The starting design is an 84-residue minibinder set against the DNA repair protein RadC from Bacteroidota, whose sequence here may cover only one domain. All structures are computed, and every verdict on binding rests on a prediction of the interface, with nothing measured.

Target: MEPSKILPLNKKVPVIGLTYHSKVPVDQQPSVNKSVDAYNLFIENWNMDTIELQEEFSILLLSTSKRAHGIFRVSKGGLNATIIDPKLIFTAALKTRAHAIIIAHNHPSLNLTPSQADINITRKLIQAGEILDIKVLDHLIITPFSYYSFSEEGII

Starting design: DFADFLQGKAREMNPEGAELLDQFIAYARDNDDYSESSIDSFFSRAASSVSSSSSGRRRRRRYRSARKQFLYLLRRYERRRRRR

Folding the sequences together gives this model.
Amino acid sequence: MEPSKILPLNKKVPVIGLTYHSKVPVDQQPSVNKSVDAYNLFIENWNMDTIELQEEFSILLLSTSKRAHGIFRVSKGGLNATIIDPKLIFTAALKTRAHAIIIAHNHPSLNLTPSQADINITRKLIQAGEILDIKVLDHLIITPFSYYSFSEEGII
Amino acid sequence: DFADFLQGKAREMNPEGAELLDQFIAYARDNDDYSESSIDSFFSRAASSVSSSSSGRRRRRRYRSARKQFLYLLRRYERRRRRR
């Protein structure tokens, strides 16, 4: 008799584990000392085919020494901050042991002016980061040509 | 032409990008070549002269981002031209 195809009657709750493995040696991770350093890293990794079509959000994950050890693409196709989930952002930051983050998004219109929604989500992320000891150092609005830095402009 | 298009876009670029764009225009003019291969050759040549120091690594990253910006501009120009 073949063993029954029934599901195990004593199935237990799955145990969730977290792992992280950096593939880049620390001394080869880029230093980020100025907003333009972050901008160049974002542009190097941005999808330029869609930068005029849809709003995308990404974060740059930073160590205590301000070295970038990752970029995480948080969303694609979102049109406003209400689709940005702080839980996803800080899950990535905590999983990778980031000390700080820099967030960036593009405006398909190529306008650099932050919206009120951009300001609101940035402040929400800063508050969450203060609780988690993960600093939000800056928010960049980027275009293929230039950027607007919340930090440089004194908004944060 | 493409050089005029690039010069128009330089006014929107950050200072580092605008400086590199002017250098590329001079390079492309000397070689009579404004193609994607010319962009690649320009940045390959620029990258080969950069040291392995920390400032050199920062400059190489800048060249990679600028290369993507210039390719974006070329593809946008070619798309606009074909629609006319």
């Amino acid at each position: 008799m073949e063993p029954s195809k029934i599901l195990p009657l004593n199935k237990k709750v799955p145990v969730i584990g977290l792992t992280y493995h950096s593939k880049v040696p620390v001394d080869q991770q880029p230093s980020v000392n100025k907003s333009v350093d972050a901008y160049n890293l974002f542009i190097e990794n941005w999808n330029m085919d869609t930068i005029e079509l849809q709003e995308e959000f990404s974060i740059l994950l930073l160590s205590t020494s301000k070295r970038a050890h990752g970029i995480f693409r948080v969303s694609k196709g979102g049109l406003n901050a209400t689709i940005i989930d702080p839980k996803l952002i800080f899950t990535a930051a905590l999983k990778t042991r980031a000390h700080a983050i820099i967030i960036a998004h593009n405006h398909p219109s190529l306008n650099l002016t932050p919206s009120q929604a951009d300001i609101n989500i940035t402040r929400k992320l800063i508050q969450a980061g203060e609780i988690l000891d993960i600093k939000v150092l800056d928010h960049l609005i980027i275009t293929p040509f230039s950027y607007y830095s919340f930090s440089e402009e004194g908004i944060i | 032409d493409f050089a005029d298009f690039l010069q128009g876009k330089a006014r929107e670029m950050n200072p580092e990008g605008a400086e590199l764009l002017d250098q590329f225009i001079a390079y492309a003019r000397d070689n009579d070549d404004y193609s994607e291969s010319s962009i690649d050759s320009f940045f390959s040549r620029a990258a080969s002269s950069v040291s392995s120091s920390s400032s050199g690594r920062r400059r190489r990253r800048r060249y990679r981002s600028a290369r993507k910006q210039f390719l974006y501009l070329l593809r946008r120009y070619e798309r606009r031209r074909r629609r006319r």

The binder lays its fourth helix across the target, from R58 beside target D37 to Y72 and L73 beside target F145. In between, R61 rests on target P30, while R64, S65, K68 and Q69 meet the target helix bearing Y39, N40, I43 and E44. The end of the binder's first helix and the following loop also gather around F145, and E16, in its second helix, touches target V36.

## Variant 1: position 72

Substituting Y to L at position 72, in the fourth helix, gives a poorer predicted binder. The tyrosine lies against target M48, E52, P144 and F145 and hydrogen-bonds to E52. The leucine variant cannot be placed reliably, but the likely cost is the loss of both a broad ring and a hydroxyl suited to this partly greasy, partly charged site.

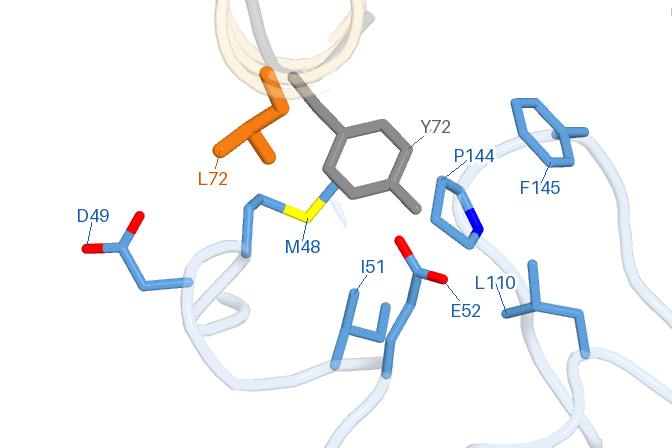
Y to L at position 72, overlaid on the earlier pose near target M48, E52, P144 and F145, with the old side chain gray, the new one orange and target residues blue. Throughout, dashed lines are the polar contacts of just the one model drawn; some don't hold up in repeat predictions, and the text doesn't count them.

## Variant 2: position 9

The substitution K to Y at position 9, in the first helix, is predicted to be neutral. Lysine and tyrosine both lean on target F145, so the ring seems to offer little beyond what the lysine's carbon chain supplies. The starting design remains the best so far.

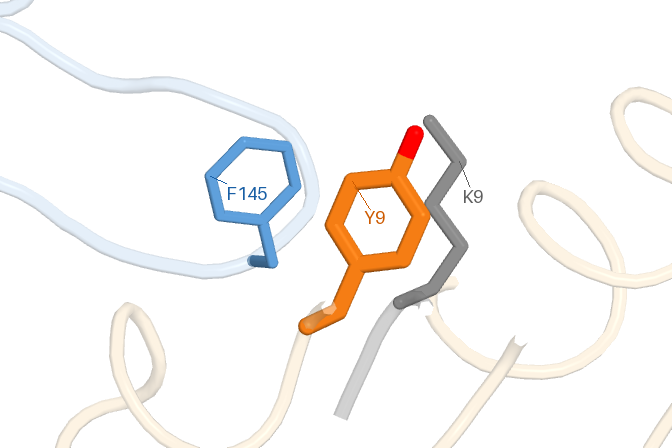
K to Y at position 9, beside target F145.

## Variant 3: position 14

With N to H at position 14, in the loop after the first helix, predicted affinity rises. The asparagine forms a backbone-to-backbone hydrogen bond with target F145. Histidine keeps that bond and adds packing against target V36 and Y147, suggesting that its flat ring covers surface the smaller amide leaves unused. This becomes the best design so far.

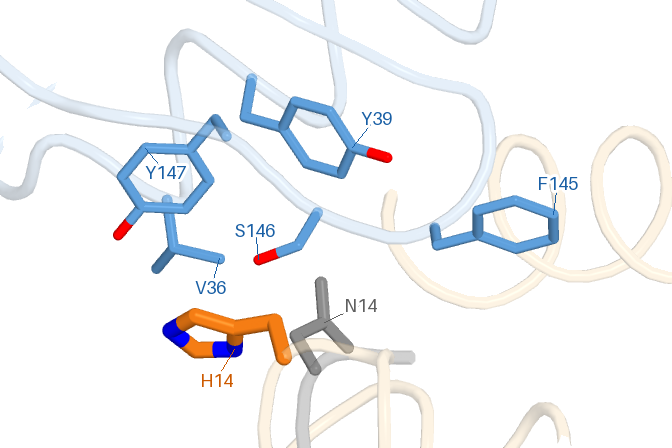
N to H at position 14, among target V36, Y39, F145, S146 and Y147.

## Variant 4: position 12

Changing E to P at position 12, at the end of the first helix, is predicted to be strongly deleterious. The glutamate only grazes target F145 and S146, and the variant has no dependable pose. Proline lacks the amide hydrogen a helix uses, so it plausibly distorts the backbone leading into the contact loop. The substitution is dropped.

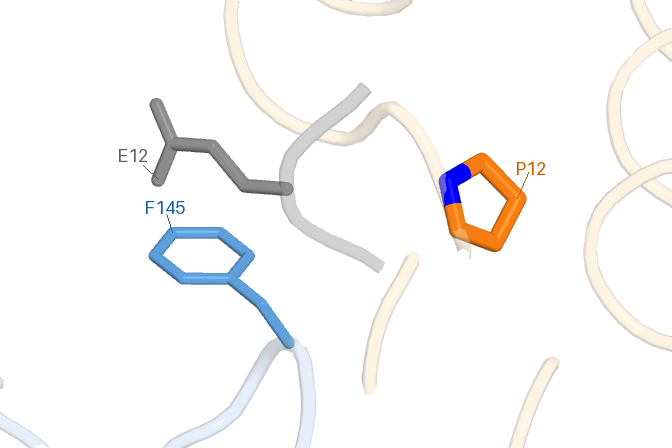
E to P at position 12, overlaid on the earlier pose beside target F145.

## Variant 5: positions 14 and 69

Together, H to I at position 14 and Q to R at position 69 are expected to hurt. The loop histidine packs on target V36 and Y147, while the glutamine, in the fourth helix, hydrogen-bonds to target Y39 and the backbone of P144. Branched isoleucine may fit poorly where a ring lay, and arginine may be too long for the glutamine's bonds. With no trustworthy pose, neither explanation can be singled out, and neither change is kept.

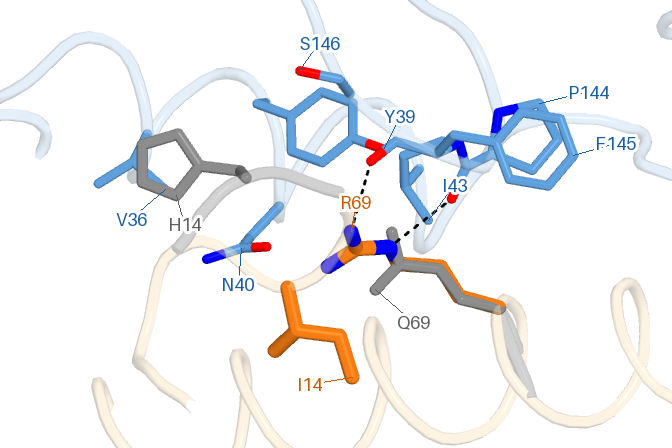
H to I at position 14 and Q to R at position 69, near target V36, Y39, P144 and F145.

## Variant 6: positions 13 and 16

Predicted affinity falls with M to P at position 13 and E to V at position 16. Methionine in the loop packs against target F145, which proline merely brushes, and valine gives up the glutamate's contact with target V36. Binder H14 also loses its V36 contact and its backbone bond to F145. Binder Q69 now reaches target I43 and binder R75 pairs with target D49, but these gains apparently cannot offset a loosened loop. Both substitutions are discarded.

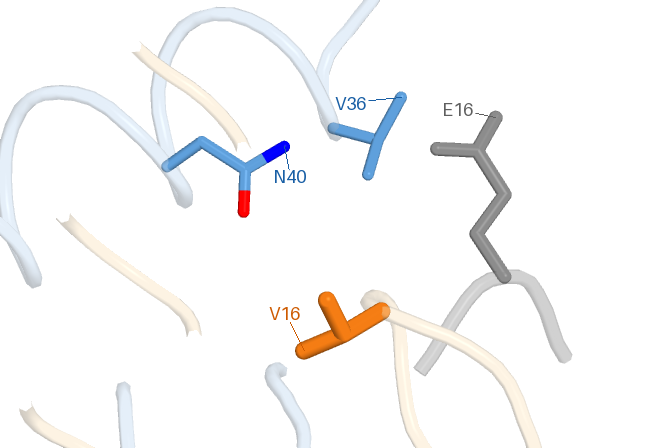
E to V at position 16, near target V36 and N40.

## Variant 7: positions 12 and 58

The pair E to W at position 12 and R to N at position 58 makes a poorer predicted binder and is not retained. The arginine, in the fourth helix, forms a salt bridge with target D37, although it also sits near the positive K34. Short, neutral asparagine cannot form that bridge, and tryptophan may be too bulky beside target F145. The pose is uncertain, and either change could be responsible.

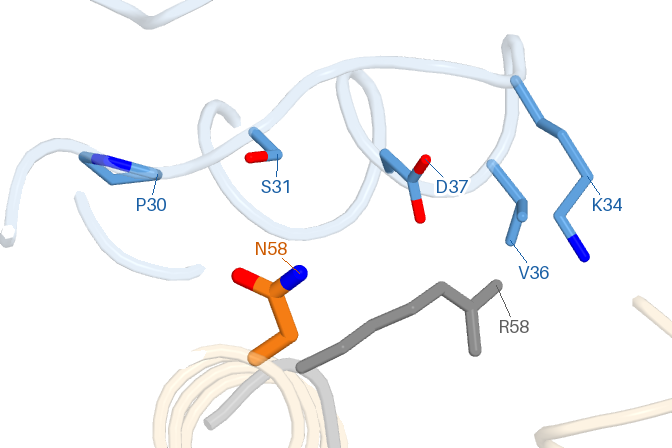
R to N at position 58, near target K34 and D37.

## Variant 8: positions 16 and 64

Combining E to M at position 16 with R to I at position 64 is predicted to be deleterious. Binder E16 touches target V36, and binder R64 both lies along target E44 and forms a salt bridge with it. Losing that charge pair is a plausible cause, but the variant is not placed with confidence and the methionine may contribute. The best design so far is unchanged.

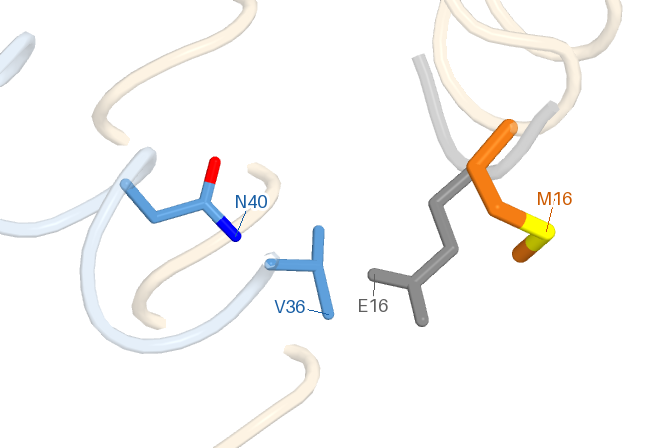
E to M at position 16, near target V36 and N40.

## Variant 9: positions 12 and 32

A better predicted binder results from E to L at position 12 and D to G at position 32. Leucine packs against target F145, which the glutamate hardly reaches, and a nonpolar side chain that favors helices is a natural partner for this ring. Position 32, in a binder loop, has no stable target contact before or after. The leucine offers the more visible explanation, though the glycine's share is unknown. Both are carried forward.

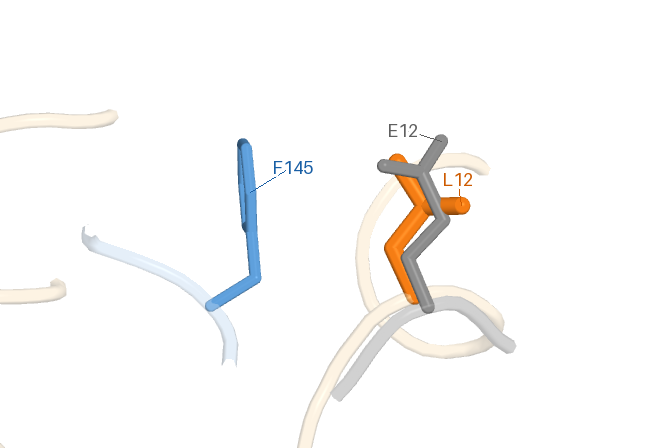
E to L at position 12, beside target F145.

## Variant 10: positions 14 and 58

With H to L at position 14 and R to K at position 58, predicted affinity falls sharply, and no reliable pose emerges. Leucine replaces the ring that lies on target V36 and Y147. Lysine preserves the positive charge facing target D37 but has less reach and hydrogen-bonding capacity than arginine. Either could matter, and H14 and R58 both stay.

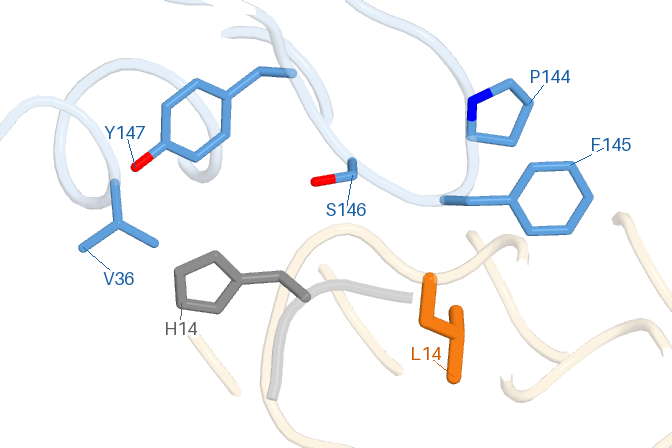
H to L at position 14, overlaid on the earlier pose near target V36, F145 and Y147.

## Variant 11: positions 62 and 76

Substituting R to Q at position 62 and R to L at position 76, both in the fourth helix, is expected to help. Position 62 skims target N40 before and after. The arginine at 76 lightly touches target E52, L110 and F145, whereas leucine makes no lasting contact. Binder K68 gains packing on target I43, but the contacts do not really explain the result. Thinning this helix's crowded positive charge may play a part. The pair joins the best design so far.

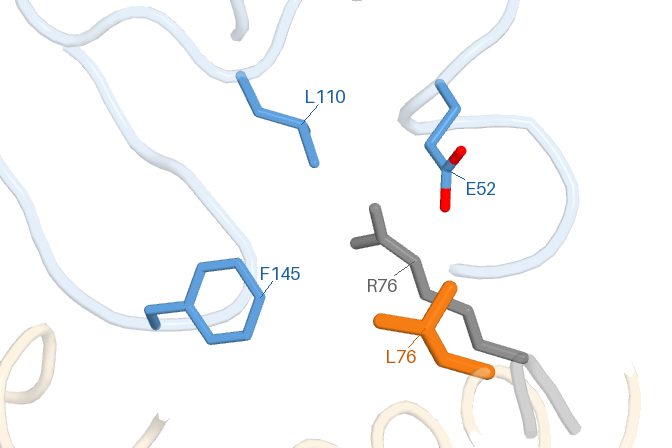
R to L at position 76, near target E52, L110 and F145.

## Variant 12: position 57

The substitution R to K at position 57, in the fourth helix, gives a much poorer predicted binder. The arginine makes only glancing contact with target D27, and the lysine variant has no credible pose. So light a contact does not account for so large a loss, though charge alone is evidently not enough here. Arginine is retained.

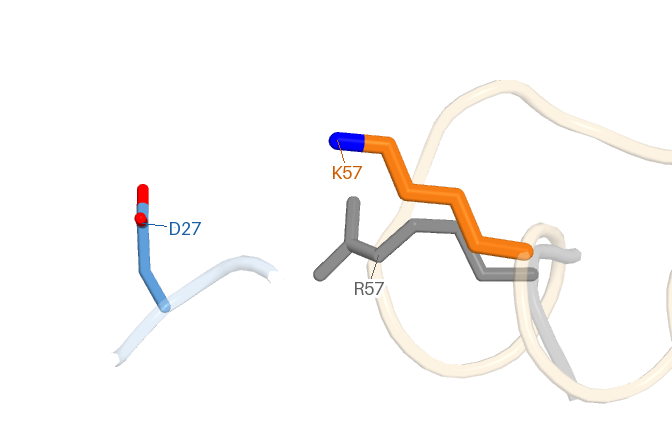
R to K at position 57, overlaid on the earlier pose near target D27.

## Variant 13: position 61

Changing R to G at position 61 is expected to hurt greatly. The arginine packs against target P30, while glycine just grazes target E44. Binder S65 and K68 lose their packing on target I43, and binder R57 comes near the like-charged target R67. Glycine removes the side chain and tends to destabilize helices, which may explain why the disturbance spreads. It is not kept.

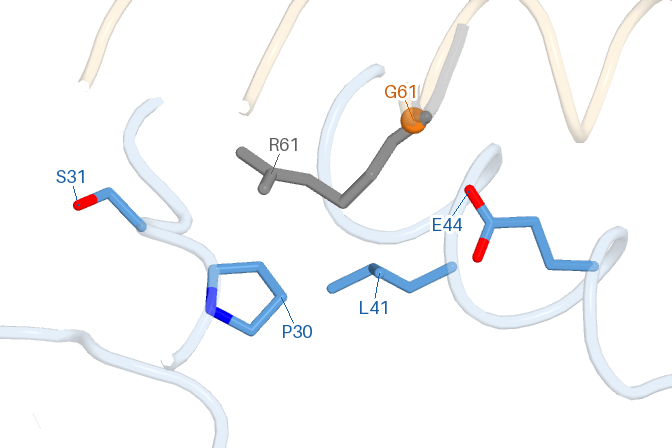
R to G at position 61, near target P30, S31, L41 and E44.

## Variant 14: position 58

Predicted affinity falls with R to Y at position 58. Tyrosine packs against target D37 and hydrogen-bonds to it, replacing the salt bridge and removing the like-charge encounter with target K34. Elsewhere, binder Y72 gains contact with target I51, and binder K68 loses its bond to the I43 backbone. The charge pair seems worth more than its neutral replacement, consistent with the earlier asparagine variant, although the lysine variant cautions that charge may not suffice. R58 stays.

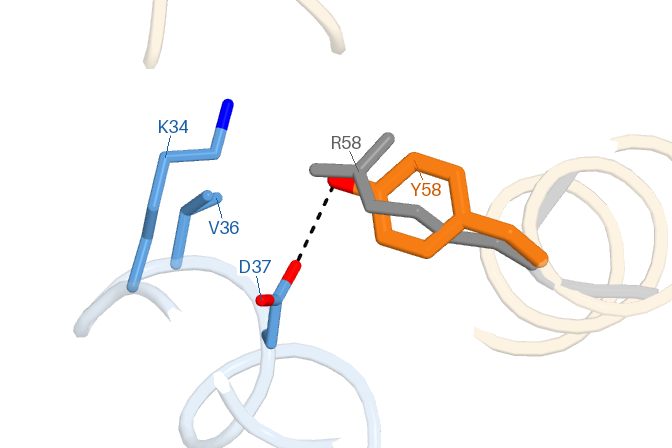
R to Y at position 58, near target K34, V36 and D37.

## Variant 15: position 54

The substitution S to E at position 54, early in the fourth helix, is predicted to be beneficial. Serine makes no consistent contact with the target. The longer glutamate hydrogen-bonds to target S31 and forms a salt bridge with target R67, probably anchoring this end of the helix through a complementary charge. This is now the best design so far.

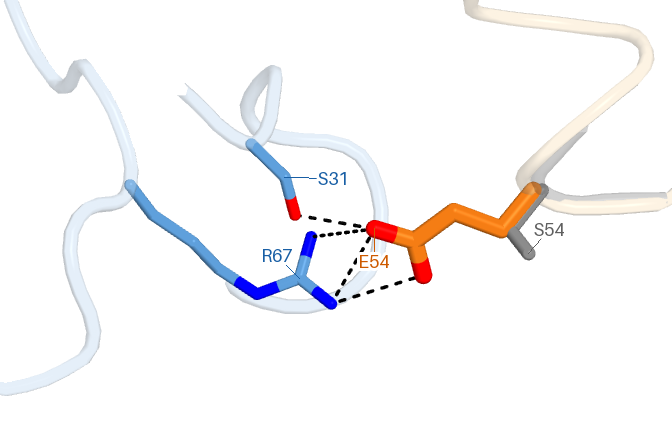
S to E at position 54, with target S31 and R67.

## Variant 16: positions 17 and 65

With G to L at position 17 and S to A at position 65, predicted affinity rises. Leucine, in the second helix, packs against target F145, where glycine has no steady contact. Alanine gives up the serine's hydrogen bond to target N40 but still packs on N40 and I43. Binder H14 shifts from target V36 toward Y39 and S146, and Q69 replaces K68 in packing on target I43. Better burial of F145 and greater helix propensity at both positions may contribute, but their effects cannot be separated. Both substitutions are kept.

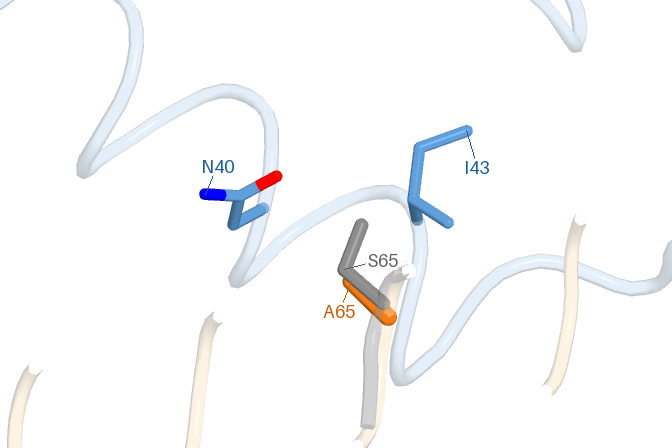
S to A at position 65, against target N40 and I43.

## The final design

Variant 16 is the overall best, a far better predicted binder than the start, with a confidently modelled interface. It differs from the start by L12, H14, L17, G32, E54, Q62, A65 and L76.

Final design: DFADFLQGKARLMHPELAELLDQFIAYARDNGDYSESSIDSFFSRAASSVSSSESGRRRRRQYRAARKQFLYLLRLYERRRRRR

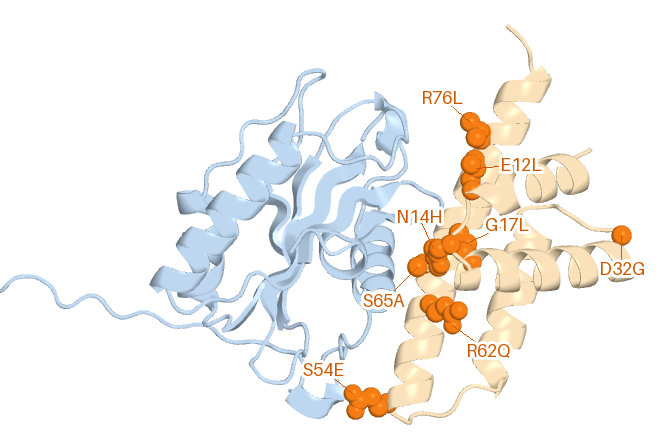
The final complex, with the target pale blue, the binder pale orange and side chains that differ from the start as orange spheres.

The predictions favor a nonpolar collar around target F145, supplied by binder L12, M13, L17, Y72 and L73. They favor histidine at 14, packing on target Y39, S146 and Y147 while its backbone bonds to F145, and tyrosine at 72, covering nonpolar surface while bonding to target E52.

Along the fourth helix, the models prefer matched charges: binder E54 with target R67, R58 with target D37 and, on less direct evidence, R64 with target E44. Arginine is also favored at 57, which finally bonds to the target D27 backbone, and at 61, over target P30. A small residue fits at 65, and K68 and Q69 supply hydrogen bonds to the target backbone, though none of these is tested alone.

The predictions argue against proline at 12 and possibly 13, glycine at 61, leucine at 72, tyrosine at 58 and lysine at 57. Aliphatic residues at 14 and 16 also fare poorly in the models, but only alongside other substitutions, so those warnings are tentative.